# Reading a nanobody interface on a HEPN domain protein

Target, a HEPN domain-containing protein from Flavobacteriaceae: MARKYLSQAKKELGKKEAFYIALEKALHNFLKAKLNIETSDISKEKITSLLEDRNIDAATINEFMEVLDDCDFARYTPTTNVMMQQEFDKAKQVITKIDKQL

Starting nanobody: QVQLVESGGGLVQAGGSLRLSCAASGSNVGTSNMGWYRQAPGKQRELVAAINRDGVITYADSVKGRFTLSRDNAKNTVYLQMNSLKPEDTAVYYCNVYSYGAYWGQGTQVTVSS

A model of the two together, with the target as the first chain:
């Protein structure tokens, strides 16, 4: 399941700008597929509310939102291949957790 | 409810020092990505220094060795110690935090006279 959404981000590992753009897009594509709502243009506070309404636990929502925050932060900050791999793994784990709770 | 208040700016001669503070409420500085940015008149806002949620600090090349970012989790505050200031450091300095989206302070003016 997670592999399907993360394939482009996986291809871009090691390419800072492309990786974080692809990772952010993957998270929004996952939400669109599971919630049937386009989320790329709405606030992170609203995304949080949508996940709460679907009974996703607070810790899982926080992990998801941290990945989105990390993607925004990484646009303006140097990163390493180790950091990109860690973020990819976190994204994979968190969307798997959300999928199990939906 | 995330609020950031910058302070510590002012007028200083070249070679001088200033310490900027960014007091946060509504977020935890110890677990959030945060950064200092600056904007000079007619220029785009640029990164000065940032700290990620894991505590890794990054500096812009133009300030390395002169500026030091630190945080005090007990006071929920991030500091920017600016030493060996140059006229080109003149700008409004903003802090931000990523806490379910980016939040910005009001900015504090730093003016370095030659």
């Amino acid at each position: 399941m997670a592999r399907k959404y993360l394939s482009q981000a996986k291809k871009e590992l090691g390419k800072k700008e492309a990786f974080y753009i692809a990772l952010e897009k993957a998270l929004h594509n996952f939400l669109k597929a599971k919630l049937n709502i386009e989320t790329s243009d709405i606030s992170k506070e609203k995304i949080t509310s949508l996940l709460e309404d679907r009974n996703i636990d607070a810790a899982t929502i926080n992990e998801f939102m941290e990945v989105l925050d990390d993607c925004d932060f990484a646009r303006y900050t140097p990163t390493t291949n180790v950091m990109m791999q860690q973020e990819f793994d976190k994204a994979k784990q968190v969307i798997t957790k959300i999928d199990k709770q939906l | 409810q995330v609020q950031l208040v910058e302070s510590g700016g002012g007028l200083v001669q070249a070679g001088g020092s200033l310490r900027l503070s960014c007091a946060a409420s509504g977020s935890n500085v110890g677990t959030s990505n945060m950064g200092w940015y600056r904007q000079a008149p007619g220029k785009q806002r640029e990164l000065v220094a940032a700290i990620n949620r894991d505590g890794v600090i990054t500096y812009a090349d133009s300030v390395k060795g002169r500026f030091t970012l630190s945080r005090d989790n007990a006071k929920n505050t991030v500091y920017l110690q600016m030493n060996s200031l140059k006229p080109e450091d003149t700008a409004v300095y903003y802090c931000n935090v990523y806490s379910y989206g980016a939040y910005w302070g009001q900015g504090t003016q730093v003016t370095v006279s030659s």

Residues are numbered sequentially along each chain, without an antibody numbering scheme. The site is mostly helical, with the target's acidic E66, D69, D70 and D72 beside its aromatic F73 and Y76, followed by a loop carrying T77 and P78. The nanobody meets it with all three CDR loops and framework residue Y37.

All structures and changes in binding here are computational predictions, with nothing measured. Each round makes one or more replacements in the template, the best nanobody so far, and is compared with it.

## Round 1: R53K

R53K is predicted to be very harmful. In the template, this CDR2 arginine lies against target E66 and forms salt bridges with E66 and D70. With lysine, the complex cannot be placed reliably. Since the positive charge is preserved, arginine's longer reach and broad guanidinium group probably matter.

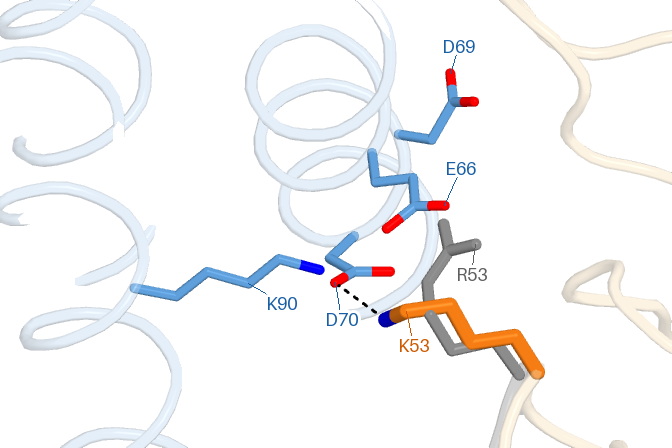
R53K near target E66, D69, D70 and K90, with the old side chain gray, the new one orange and target residues blue. Here and below, any dashes link polar atoms that lie close in one sampled model; some don't hold up in repeat predictions, and the text doesn't count them.

## Round 2: A50S

A50S in CDR2 is predicted to be harmless, with no clear gain. Serine rests against target F73 as alanine does, and binder L47 now meets target T77. The added hydroxyl finds no hydrogen-bond partner on the target, and the template stays.

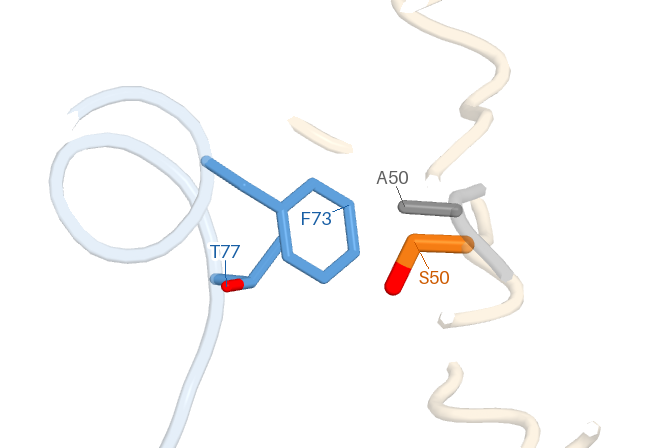
A50S beside target F73 and T77.

## Round 3: N33F/A50G/G101K

Predicted affinity is much lower for N33F/A50G/G101K, which yields no trustworthy complex. In the template, N33 in CDR1 hydrogen-bonds to target D70, N33 and A50 touch target F73, and the backbone of G101 in CDR3 bonds to target D69. This round cannot apportion the blame.

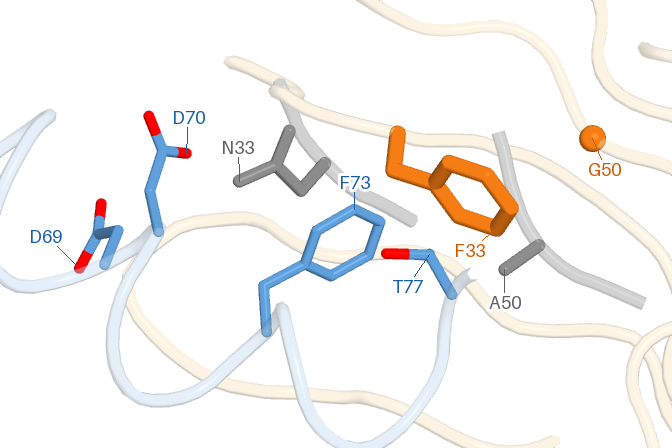
N33F and A50G with target D69, D70, F73 and T77.

## Round 4: M34N/T58S/S99R

The predicted effect of M34N/T58S/S99R is about neutral. Position 34 in CDR1 still only grazes target F73, and S58 in CDR2 keeps threonine's contact with target P78. In CDR3, R99 gains a hydrogen bond to target N62, while Y100 stops packing against that residue. The gain and loss may offset each other, and none of these replacements is kept.

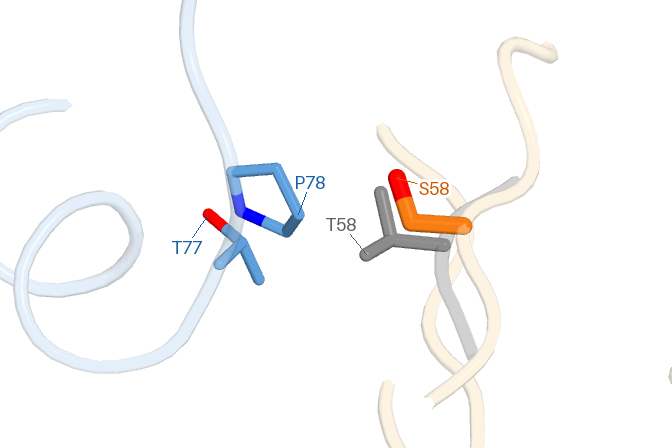
T58S next to target T77 and P78.

## Round 5: N33K

N33K is expected to hurt badly. Asparagine bonds to target D70 and leans on F73, whereas the lysine variant has no dependable binding pose. A positive charge looks attractive beside an aspartate, but the long side chain may not fit here.

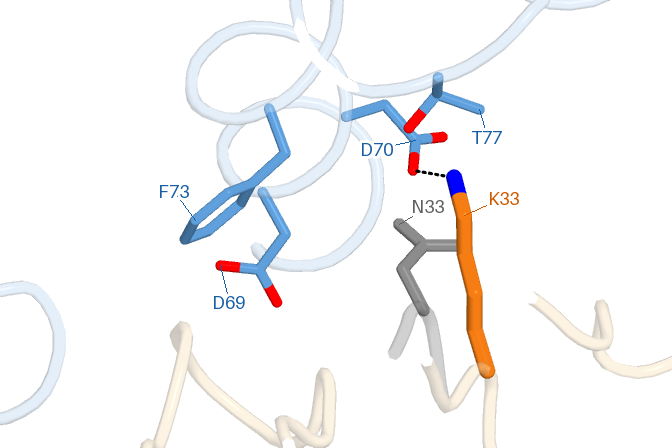
N33K among target D69, D70, F73 and T77.

## Round 6: N33H/S99Y/Y100R

N33H/S99Y/Y100R is computed to be unfavorable. H33 preserves the contacts with target D70 and F73 and adds D69, while Y99, like serine, only brushes target D69. R100 retains tyrosine's contact with target M65 and its backbone bond to D69, but loses both the hydrogen bond and the packing with N62. That loss is a plausible cause, though it is not isolated.

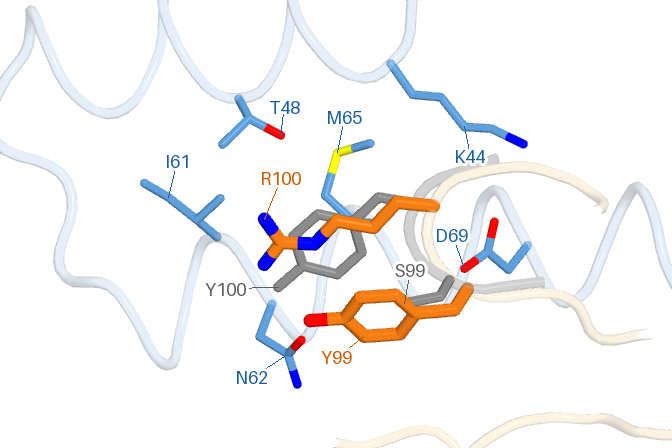
Y100R and S99Y with target K44, N62, M65 and D69.

## Round 7: N33D/M34W/Y98F

N33D/M34W/Y98F is predicted to be helpful and becomes the template. In CDR3, F98 keeps tyrosine's contacts with target D69, D72 and F73 and also meets Y76. W34 remains marginal to the interface. D33 still touches target F73 but exchanges its hydrogen bond for a potentially repulsive approach to D70.

Elsewhere, binder L47 meets target P78, and binder D54 forms a salt bridge with target K90. Binder R53 moves clear of K90 and settles against target D70, while binder Y100 stops packing on target N62. Better aromatic packing and charge pairing may outweigh the losses, but the credit belongs to the whole set.

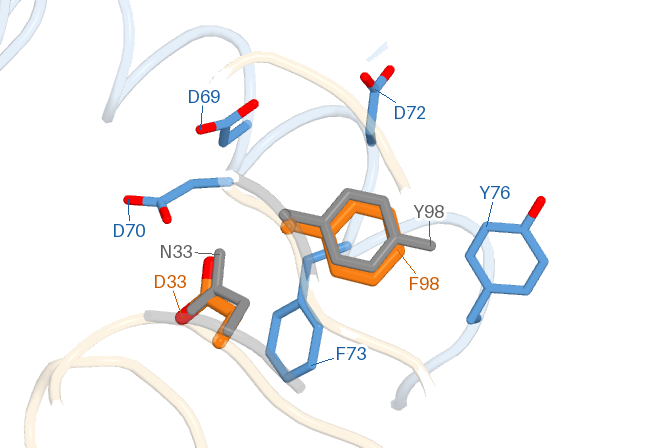
Y98F and N33D with target D69, D70, D72, F73 and Y76.

## Round 8: G101K

The predicted effect of G101K alone is strongly negative, and no convincing complex emerges. Glycine's backbone hydrogen-bonds to target D69. A side chain may crowd that close approach or disfavor the loop shape it requires. This replacement could also account for round 3.

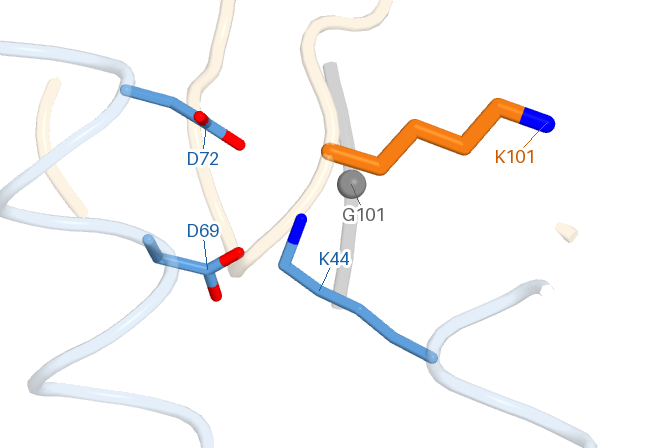
G101K laid onto the template's pose, near target K44, D69 and D72.

## Round 9: N52I

With N52I, predicted affinity is far lower. This CDR2 asparagine rests on target F73, so a hydrophobic residue might seem suitable, yet the variant's placement becomes uncertain. Isoleucine's branched shape may fit poorly, but the contacts do not settle the cause.

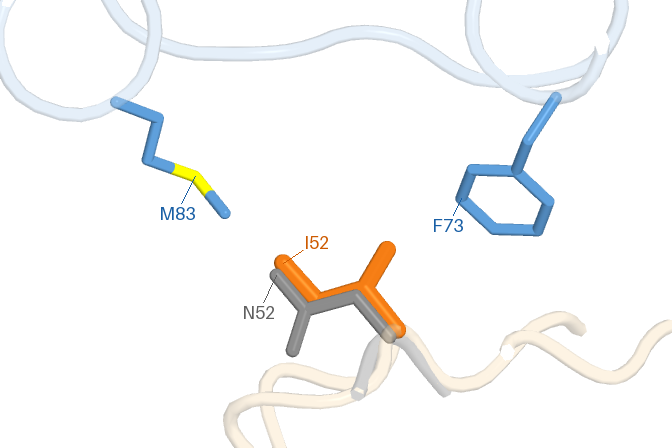
N52I beside target F73 and M83.

## Round 10: F98I/S99R/Y100N

F98I/S99R/Y100N is computed to be highly unfavorable. I98 holds on to target D69 and F73 but loses D72 and Y76, and R99 only skims target N62 and D69. N100 keeps its backbone bond to target D69 but trades N62 and M65 for K44. Binder G101 also loses its bond to target D69. Removing both aromatic rings probably loosens the fit of CDR3.

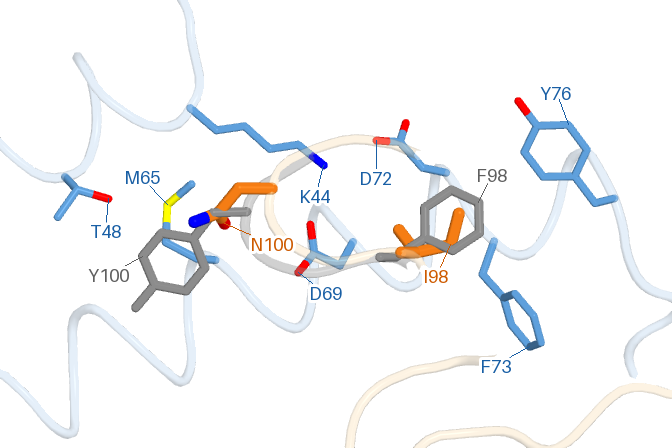
Y100N and F98I with target K44, M65, D69, D72, F73 and Y76.

## Round 11: D33I/R53W/S99H

D33I/R53W/S99H is expected to hurt severely, and its pose is unresolved. Tryptophan cannot reproduce arginine's salt bridges to target E66 and D70. That is a likely cause, although isoleucine at position 33, by target F73, and histidine at the peripheral position 99 may contribute.

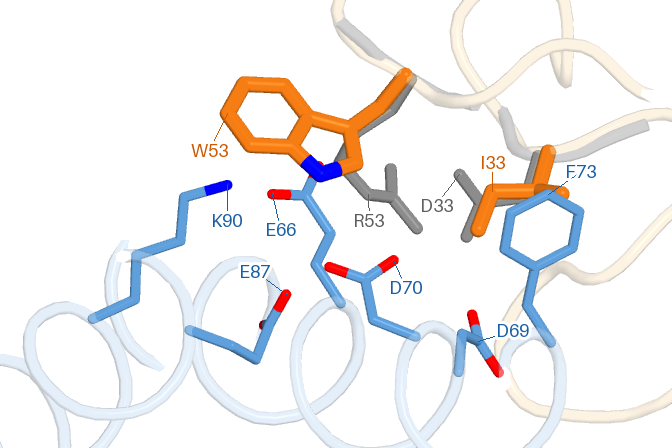
R53W and D33I laid onto the template's pose, near target E66, D70, F73 and K90.

## Round 12: N52D/R53Y/D54Y

For N52D/R53Y/D54Y, the predicted effect is heavily negative, with no reliable complex. These CDR2 replacements put a charge where N52 touches target F73. They also remove the charges that pair R53 with target E66 and D70, and D54 with target K90. Any of these changes could be costly.

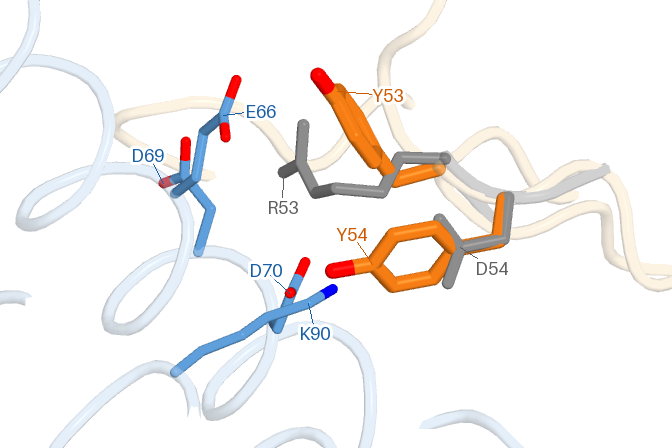
R53Y and D54Y laid onto the template's pose, near target E66, D69, D70 and K90.

## Round 13: I51L/R53F/G101Q

I51L/R53F/G101Q is predicted to be very harmful and gives no credible pose. I51 in CDR2 has only glancing contact with target F73. The likelier culprits are the loss of R53's salt bridges and the new side chain at position 101, whose backbone meets target D69 in the template.

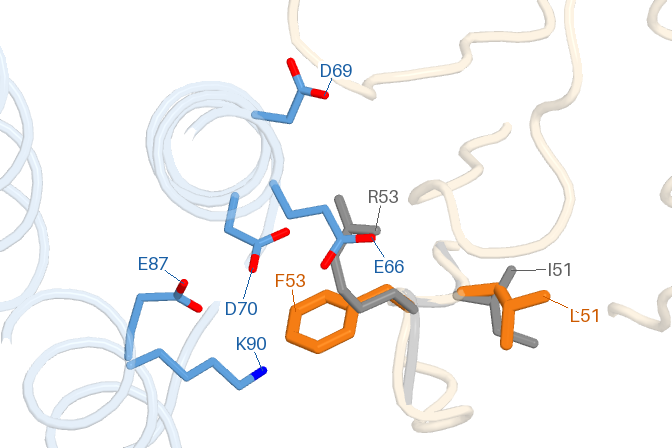
R53F and I51L laid onto the template's pose, near target E66, D70, E87 and K90.

## Round 14: R53L

Predicted affinity is much lower with R53L, and the binding arrangement is uncertain. Leucine offers a hydrocarbon surface but no charge for target E66 and D70. Taken with R53K, this suggests that the position needs both arginine's charge and its geometry.

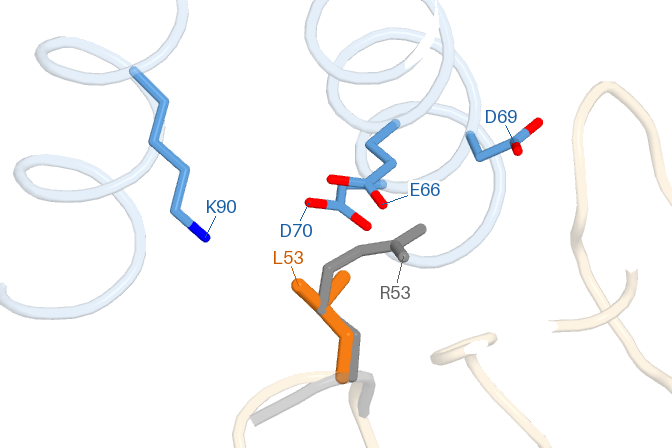
R53L laid onto the template's pose, near target E66, D69, D70 and K90.

## Round 15: G101D

G101D is computed to be strongly unfavorable, leaving no well-defined complex. Aspartate could repel target D69, the partner of glycine's backbone. However, positively charged lysine also fares very poorly here, so limited room or backbone geometry is the more consistent explanation.

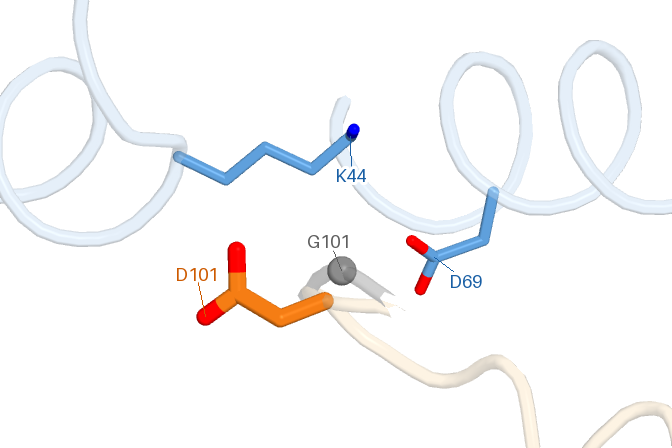
G101D laid onto the template's pose, near target K44 and D69.

## Round 16: Y100E

Y100E is expected to hurt greatly, and the nanobody cannot be positioned with confidence. Tyrosine hydrogen-bonds to target N62 and lies against M65, with its backbone bonded to D69. Glutamate removes the ring and brings negative charge toward an acidic surface. The arginine and asparagine variants also lack the ring, suggesting that its loss matters.

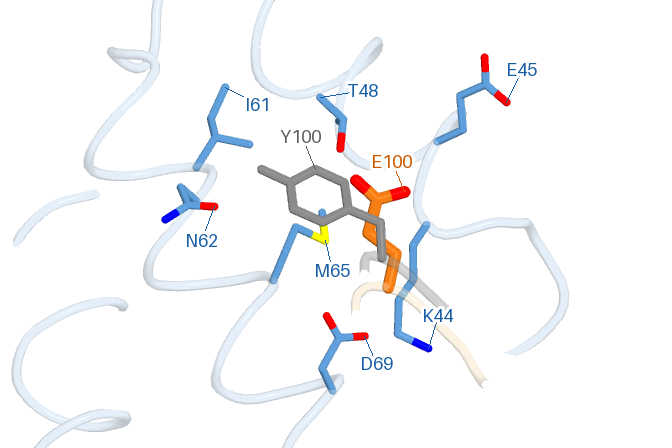
Y100E laid onto the template's pose, near target K44, E45, N62, M65 and D69.

## Round 17: F98I

On its own, F98I has a sharply negative predicted effect and no dependable pose. Phenylalanine spans target D69, D72, F73 and Y76. Isoleucine is also hydrophobic, but probably cannot cover the same surface as a flat ring, consistent with its reduced contacts in round 10.

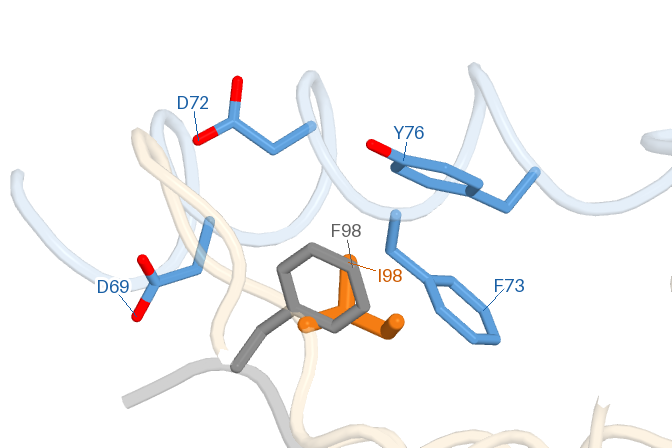
F98I laid onto the template's pose, near target D69, D72, F73 and Y76.

## Round 18: A50T

A50T is computed to be favorable and is carried into the template. Threonine keeps alanine's contact with target F73, and both packs against and hydrogen-bonds to T77. Its methyl group may fill space and orient the hydroxyl in a way serine does not, although serine was tried in an earlier template. The predicted gain comes even though binder L47 leaves target P78, and target K90 loses its salt bridge with binder D54 and again lies near binder R53.

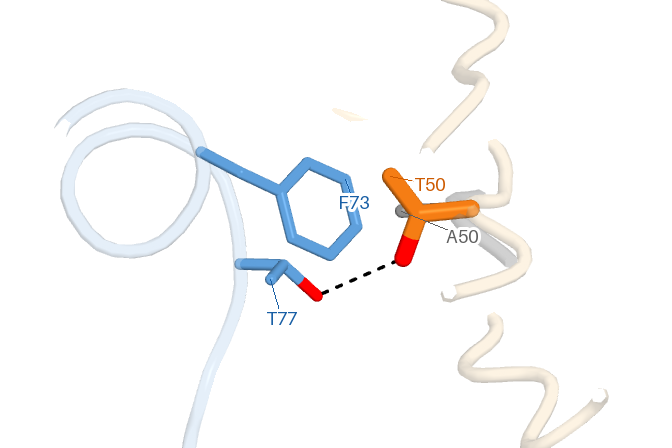
A50T beside target F73 and T77.

## Round 19: F98Y

F98Y is predicted to be very harmful, with no secure pose. It adds only a hydroxyl to the ring that meets target D69, D72, F73 and Y76. The starting nanobody accommodates tyrosine here, so the cost seems to depend on the other replacements now present. The contacts do not reveal why.

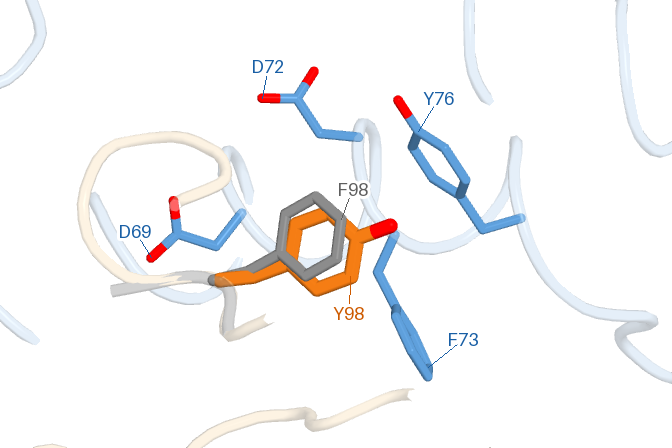
F98Y laid onto the template's pose, near target D69, D72, F73 and Y76.

## What this target wants

The best design is the round 18 template, N33D/M34W/A50T/Y98F, whose predicted affinity is much higher than that of the starting nanobody.

Final nanobody: QVQLVESGGGLVQAGGSLRLSCAASGSNVGTSDWGWYRQAPGKQRELVATINRDGVITYADSVKGRFTLSRDNAKNTVYLQMNSLKPEDTAVYYCNVFSYGAYWGQGTQVTVSS

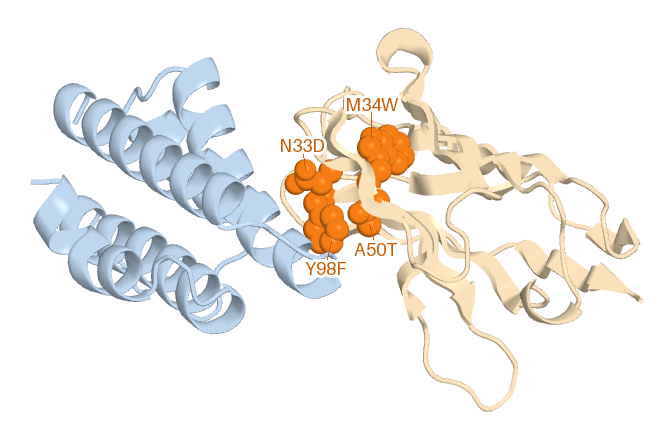
The whole final complex, with the target pale blue, the binder pale orange and side chains that differ from the start shown as orange spheres.

The predictions favor a binder that surrounds target F73 and pairs with the polar residues around it. In CDR2, they favor arginine at 53 for target E66 and D70, asparagine at 52 against F73, and threonine at 50 to reach both F73 and T77. In CDR3, they favor phenylalanine at 98 across target F73 and Y76, tyrosine at 100 for N62 and M65, and glycine at 101, whose backbone joins that of Y100 in bonding to D69. At binder position 33, compact asparagine and aspartate are both accommodated, though neither D33 nor W34 is shown to help on its own.

Around this core, binder Y37 and W104 rest on target Y76, binder V56 on target M83 and binder T58 on target P78, while binder Y103 hydrogen-bonds to target E45. Binder positions 34, 58 and 99 appear more tolerant, on the evidence of combined replacements.

The predictions argue against replacing R53 or G101, removing the rings at 98 and 100, and placing lysine at 33 or isoleucine at 52. They also disfavor tyrosine at 98 in the final design. Although the site is acidic, none of the added positive charges comes with a predicted gain, which suggests that a side chain's shape and placement matter as much as its charge.